# Fitting a minibinder to an Acidilobus Jab1/MPN protein

The starting design was a helical minibinder of 84 residues that laid its first two helices against a predicted metalloprotease from Acidilobus, a protein containing a Jab1/MPN domain.

Target sequence: MRSLVIGRGLAEHLRMLSMGRSEETGLCLGIGNRVLALEPAENVLRSPTEFMANPLDIVAGYAVAENLGVEVVALYHTHPGGLPVPSDKDAEGMRLWPLPWIIASRSGLRAWVLSNDAPEEIAIEIV

Starting binder sequence: NSDDKEDIKIERVAKYLANKIKEIKEEYGEENADEKAVEATGILLKALVERMADDEKREKLVKALKKKIDLDKYPFFLKALLGQ

Every structure and effect described here came from a computer model of the interface, and none was measured.

The site centred on the target helix running from Pro55 to Glu66. The binder's first helix covered target Leu56, Val59 and Ala63, and formed salt bridges from Lys9 to target Glu42 and Asp57 and from Lys20 to target Glu66. Its second helix also reached target Pro55, Tyr62, Leu96 and Trp97. Each mutant was made from the best design so far and compared with it, and all mutations were in the binder.

## The two contact helices

The first mutant combined isoleucine 10 to methionine, leucine 44 to phenylalanine, alanine 47 to tryptophan and arginine 51 to methionine. On the target, Ile10 had touched Leu56, Leu44 had touched Val59 and Tyr62, Ala47 had met Trp97, and Arg51 had lain against Pro55 and Leu96. The mutant ranked lower. It could not be placed reliably on the target. Two new aromatic rings may have crowded the interface, but no single mutation could be blamed.

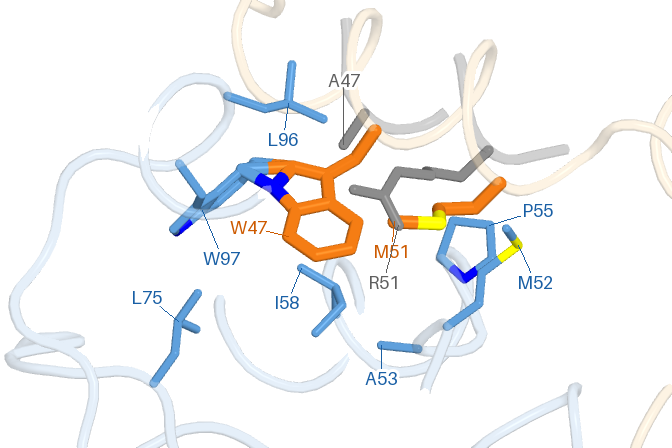
Arginine 51 to methionine and alanine 47 to tryptophan, with old side chains in gray, new ones in orange, and target residues including Pro55, Leu96 and Trp97 in blue. These views use one predicted model apiece and draw its polar contacts as dashes; the text counts only contacts that most of the models share.

Next came glutamate 6 to isoleucine, valine 13 to leucine, isoleucine 43 to valine and methionine 52 to tyrosine. Binder Glu6, Val13 and Met52 had shared target Leu56, Val13 had also reached target Val59, and Ile43 had rested on target Trp97. The modelled interaction got much weaker. No dependable arrangement emerged, perhaps because three neighbours of target Leu56 had been reshaped at once.

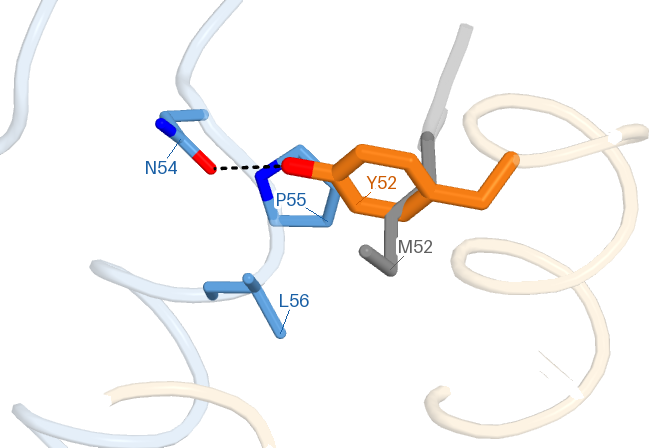
Methionine 52 to tyrosine, near target Asn54, Pro55 and Leu56.

Another mutant joined tyrosine 16 to methionine, isoleucine 43 to methionine, leucine 44 to isoleucine and methionine 52 to phenylalanine. Binder Tyr16 had covered target Val59 and Ala63 and hydrogen-bonded to Glu66, while the other three had touched target Trp97, Val59, Tyr62 and Leu56. This combination was predicted to bind far more weakly. Its position was uncertain, so there were no contacts to explain why.

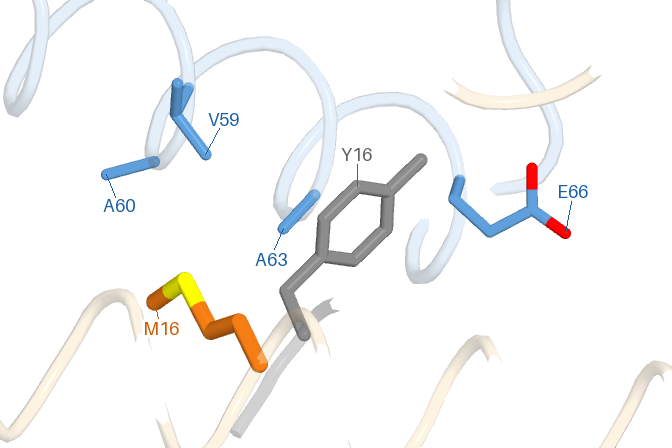
Tyrosine 16 to methionine, with target Val59, Ala63 and Glu66.

Isoleucine 43 to valine was then tried alone, trimming one carbon from a side chain that touched target Trp97. The ranking hardly moved. Valine kept that contact and binder Ala47 picked up target Leu96, which suggested that the extra carbon was dispensable. The mutation was not carried forward.

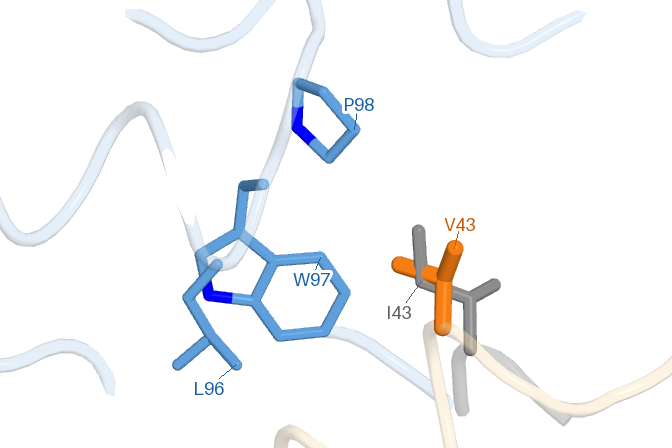
Isoleucine 43 to valine, beside target Leu96, Trp97 and Pro98.

Glutamate 6 to isoleucine was combined with glutamate 50 to aspartate, arginine 51 to glutamine and methionine 52 to alanine. Binder Glu6 and Met52 had touched target Leu56, Glu50 had grazed target Leu96, and Arg51 had spanned target Pro55 and Leu96. The mutant ranked far lower and had no trustworthy placement. Shortening three consecutive side chains may have removed useful surface, though their effects could not be separated.

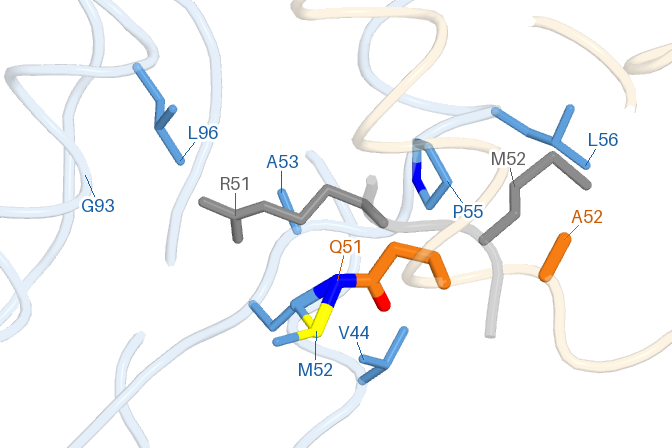
Arginine 51 to glutamine and methionine 52 to alanine, near target Pro55, Leu56 and Leu96.

## The rim and the surface beyond it

Leucine 78 to lysine altered a residue of the fourth helix that had no lasting contact with the target. Predicted binding stayed about the same, and the starting design was retained. Lysine made no lasting contact either. The hydrogen bond between binder Tyr16 and target Glu66 disappeared, apparently at little cost.

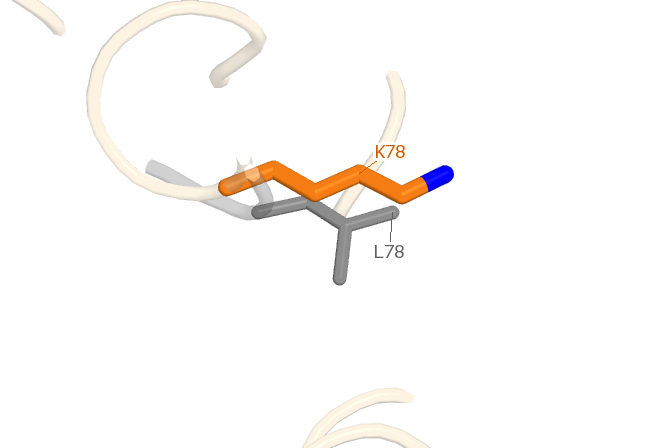
Leucine 78 to lysine, with no target residue near enough to be shown.

Arginine 51 to tyrosine replaced the flexible, charged side chain that had lain against target Pro55 and Leu96. This mutation was predicted to boost binding greatly, and the mutant became the best design so far. The tyrosine settled against target Pro55 and Leu56, probably because a rigid, flat ring suited that nonpolar patch better than arginine did.

Other contacts shifted and may have contributed. Binder Lys46 gained a hydrogen bond to the backbone of target Leu96, and binder Ile43 reached target Tyr62. Binder Tyr16 leaned on target Glu66 instead of Val59, while binder Met52 left target Leu56.

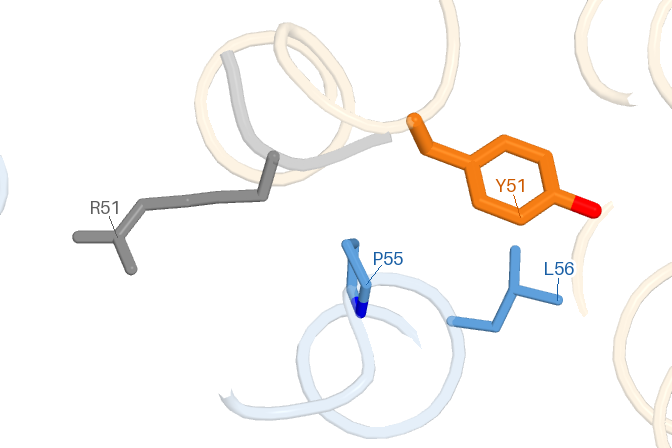
Arginine 51 to tyrosine at target Pro55 and Leu56, with the old binder superimposed on the new pose.

Tyrosine 16 to arginine exchanged a residue that now touched target Ala63 and Glu66 and hydrogen-bonded to the latter. The modelled interaction became far weaker, with no reliable geometry for the complex. Although arginine could in principle have paired with the glutamate, its charge seemed a poor substitute for a ring lying across the target helix.

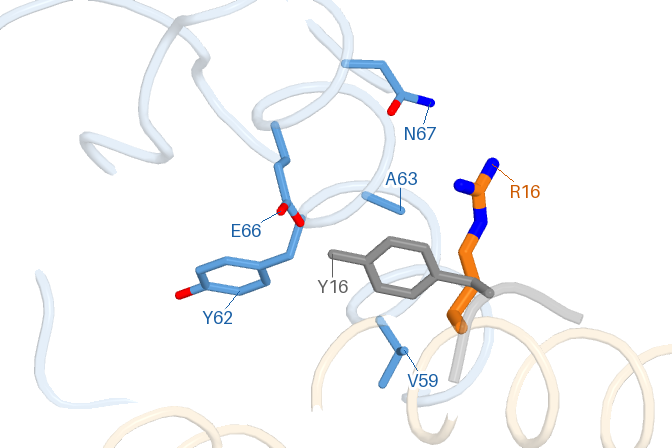
Tyrosine 16 to arginine, with target Val59, Tyr62, Ala63 and Glu66.

Asparagine 32 to lysine added a charge at a second-helix position that had no persistent partner on the target. The mutant ranked about level and was not kept. The lysine found no partner either, which probably explained the indifference.

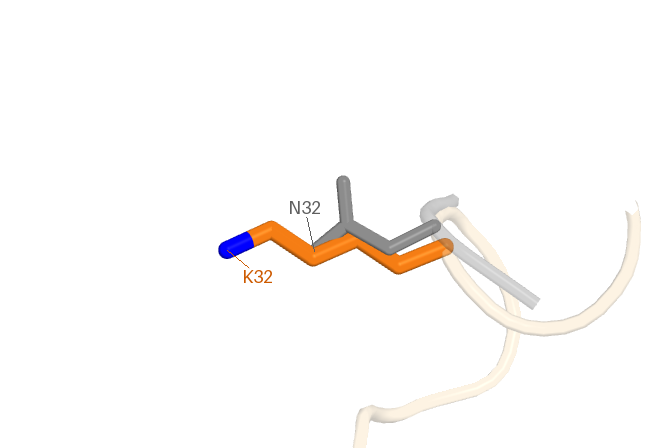
Asparagine 32 to lysine, with no target residue within drawing distance.

## The nonpolar centre and its polar flanks

Leucine 48 to phenylalanine enlarged a side chain that rested on target Val59. The change was predicted to diminish binding sharply. The binder no longer had a well-defined position, suggesting that the space over this valine could not accept a wider, stiffer group.

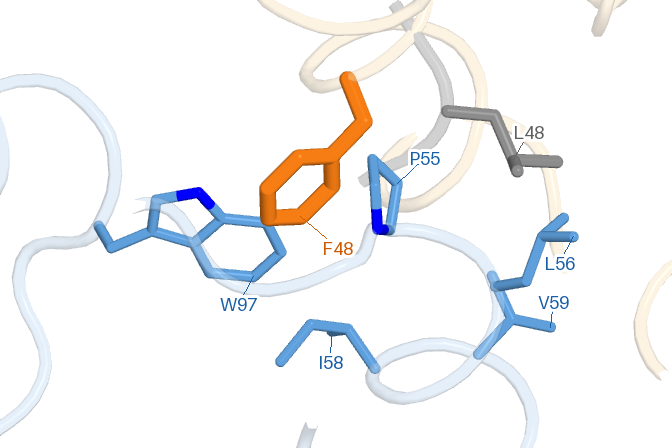
Leucine 48 to phenylalanine, overlaid on the earlier design's pose near target Pro55, Ile58, Val59 and Trp97.

Lysine 9 to asparagine came with isoleucine 10 to alanine, alanine 47 to tyrosine and glutamate 50 to arginine. Binder Lys9 had paired with target Glu42 and Asp57 and touched Leu56, which binder Ile10 only brushed. Binder Ala47 had sat against target Ile58 and Trp97, and Glu50 had lacked a regular partner. The mutant ranked much lower and could not be positioned with confidence. Lost salt bridges and crowding at position 47 were both plausible causes.

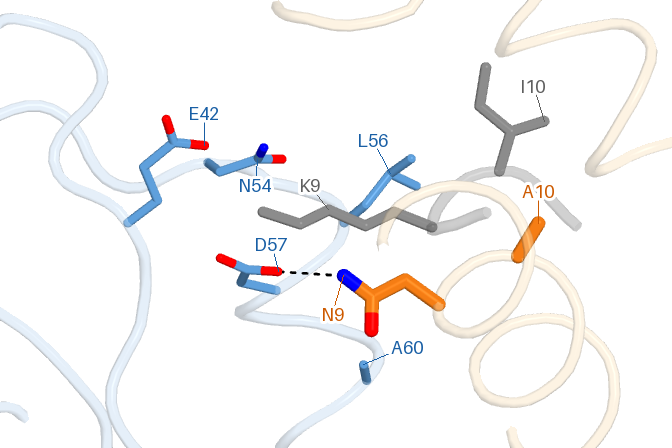
Lysine 9 to asparagine and isoleucine 10 to alanine, near target Glu42, Leu56 and Asp57.

Isoleucine 43 to glutamine put a polar amide where a hydrocarbon had touched target Tyr62 and Trp97. Predicted binding was far weaker. Glutamine gave up both rings and hydrogen-bonded to the backbone of target Leu96, while binder Lys46 lost its own bond there and binder Ala47 lost target Ile58. Since valine had been tolerated earlier, nonpolar character seemed to matter more here than exact size.

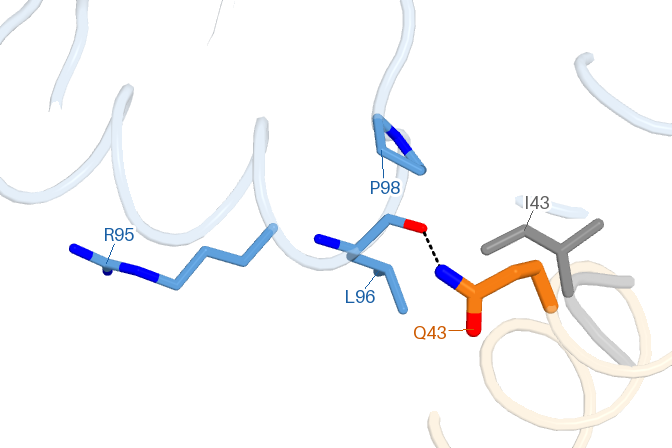
Isoleucine 43 to glutamine near target Arg95, Leu96 and Pro98, with the old binder superimposed on the new pose.

The next mutant carried glutamate 6 to aspartate, tyrosine 16 to leucine, leucine 44 to methionine and tyrosine 51 to phenylalanine. On the target, Glu6 had contacted Asn54 and Leu56, Tyr16 had met Ala63 and Glu66, Leu44 had touched Val59 and Tyr62, and Tyr51 had covered Pro55 and Leu56. The modelled interaction got much weaker, and the binder shifted. Its Asp6 and Met44 kept the old partners, but Leu16 could not hydrogen-bond to target Glu66, and Phe51 traded target Leu56 for Ile58 and Trp97. Losing both tyrosine hydroxyls may have mattered, although neither loss was isolated.

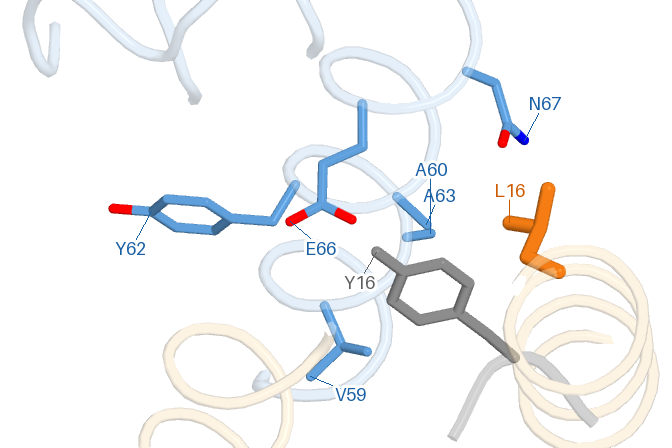
Tyrosine 16 to leucine, with target Ala60, Ala63 and Glu66.

Lysine 20 to glutamate reversed the charge of the residue that formed a salt bridge with target Glu66. The mutant was predicted to bind much more weakly. Two negative groups now sat close together, and binder Tyr16 also lost its contacts with that target glutamate. Repulsion in place of attraction was the likely cause.

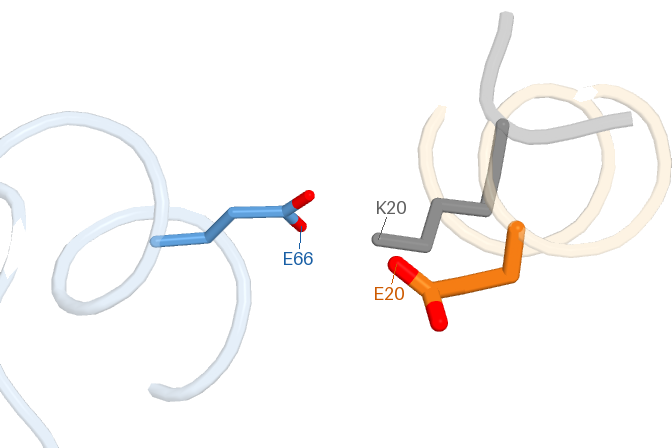
Lysine 20 to glutamate, opposite target Glu66.

## The surface around target Pro55, Val59 and Trp97

Tyrosine 51 to glutamine put an amide in place of the ring over target Pro55 and Leu56. This mutant ranked lower. Glutamine touched target Pro55, Leu96 and Trp97 and hydrogen-bonded to the tryptophan, but it missed target Leu56, and binder Lys46 lost its backbone bond. The new contacts apparently did not repay those losses.

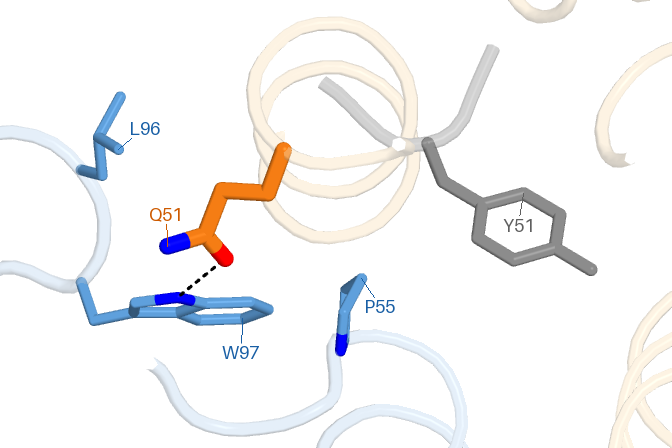
Tyrosine 51 to glutamine near target Pro55, Leu96 and Trp97, with the old binder superimposed on the new pose.

Tyrosine 51 to threonine swapped the same ring, again over target Pro55 and Leu56, for a short branched group. It was predicted to diminish binding greatly. Threonine reached only the proline, while binder Ile43, Lys46 and Ala47 each lost a contact. It was probably too short to span the patch.

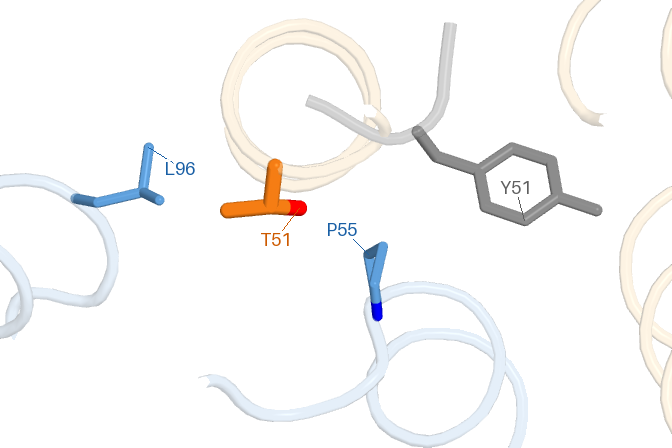
Tyrosine 51 to threonine near target Pro55 and Leu96, with the old binder superimposed on the new pose.

Glycine 42 to lysine, isoleucine 43 to valine, leucine 44 to valine and leucine 78 to lysine were made together. Binder Ile43 had touched target Tyr62 and Trp97, Leu44 had touched target Val59 and Tyr62, and the other two had made no sustained contact. The mutant was predicted to bind more tightly and became the best design so far, with all four mutations joining Tyr51.

Both valines kept their predecessors' partners and neither lysine engaged the target, so the contacts did not explain the gain. Replacing a glycine may have steadied the helix, or Val44 may have fitted more easily. The mutations at 43 and 78 had each been neutral alone, though in the starting design.

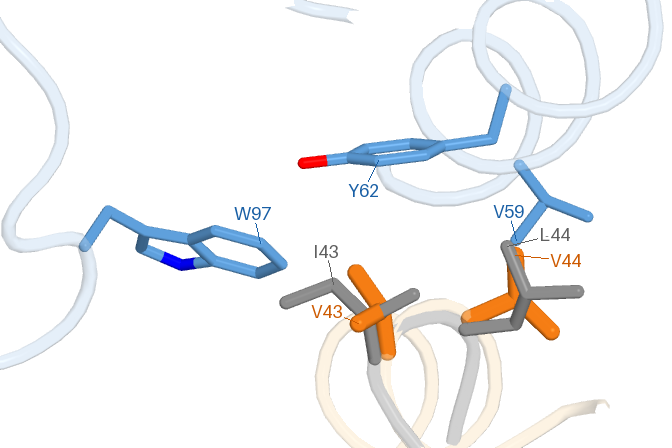
Isoleucine 43 to valine and leucine 44 to valine, with target Val59, Tyr62 and Trp97.

Isoleucine 10 to leucine was then joined with tyrosine 16 to methionine, lysine 46 to serine and alanine 47 to valine. On the target, Ile10 had skimmed Leu56, and Tyr16 had contacted Val59, Ala63 and Glu66. Binder Lys46 had held the backbone of target Leu96, binder Ala47 had met target Ile58, and both had touched target Trp97. The mutant ranked far lower. Leu10 stayed marginal and Val47 added target Pro55 and Val59, but Met16 kept only target Ala63 and Ser46 fell out of steady contact. The lost hydrogen bonds, or crowding by the valine, may have been responsible.

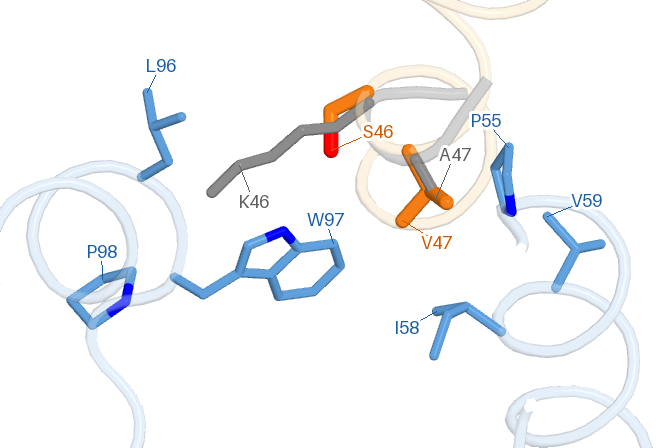
Alanine 47 to valine and lysine 46 to serine, near target Pro55, Ile58, Leu96 and Trp97.

Lysine 9 to phenylalanine was combined with valine 13 to isoleucine, valine 44 to leucine and leucine 48 to phenylalanine. Binder Lys9 had bridged to target Glu42 and Asp57, and the other three had all touched target Val59. The modelled interaction became much weaker, and no convincing placement remained. Phe48 had already been costly alone, and the missing charge and further bulk may have added to the damage.

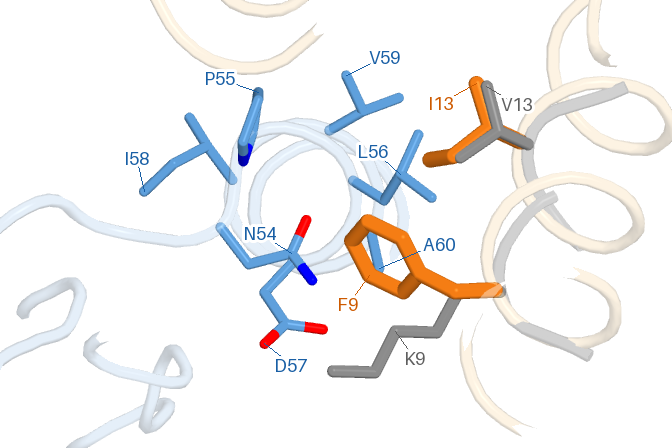
Lysine 9 to phenylalanine and valine 13 to isoleucine, overlaid on the earlier design's pose near target Leu56, Asp57 and Val59.

## The whole interface

The best design overall carried arginine 51 to tyrosine, glycine 42 to lysine, isoleucine 43 to valine, leucine 44 to valine and leucine 78 to lysine. It ranked far higher than the starting design, and its interface was predicted with confidence.

Final binder sequence: NSDDKEDIKIERVAKYLANKIKEIKEEYGEENADEKAVEATKVVLKALVEYMADDEKREKLVKALKKKIDLDKYPFFKKALLGQ

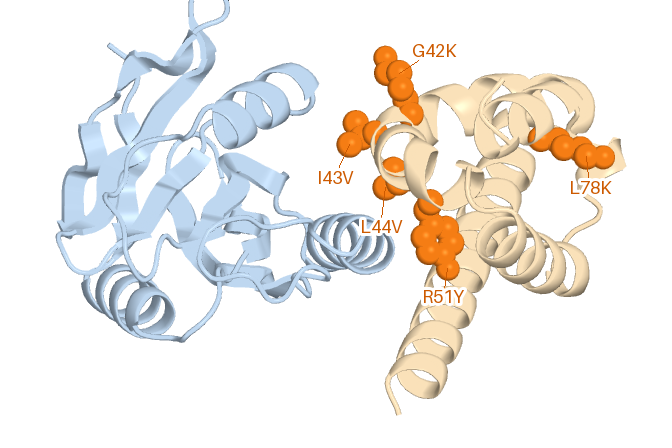
The final complex, with the target in pale blue, the binder in pale orange and the side chains that differ from the start as orange spheres.

The predictions favored a centre of small or medium aliphatic side chains: binder Val13, Val44 and Leu48 around target Val59, with binder Val43 and Ala47 against target Trp97. On either side they favored a tyrosine, one at position 51 over target Pro55 and Leu56, the only single mutation that raised the ranking, and one at position 16 beside target Ala63 and Glu66.

At the edges, the predictions favored positive charge facing the target's acidic residues, most clearly binder Lys20 opposite target Glu66. Binder Lys9 and Arg12 at target Asp57, and binder Lys46 at the backbone of target Leu96, completed the final interface, although none was tested alone. The changes to avoid, as modelled, were a negative charge at 20, a polar amide at 43, an aromatic ring at 48 and the replacement of either tyrosine.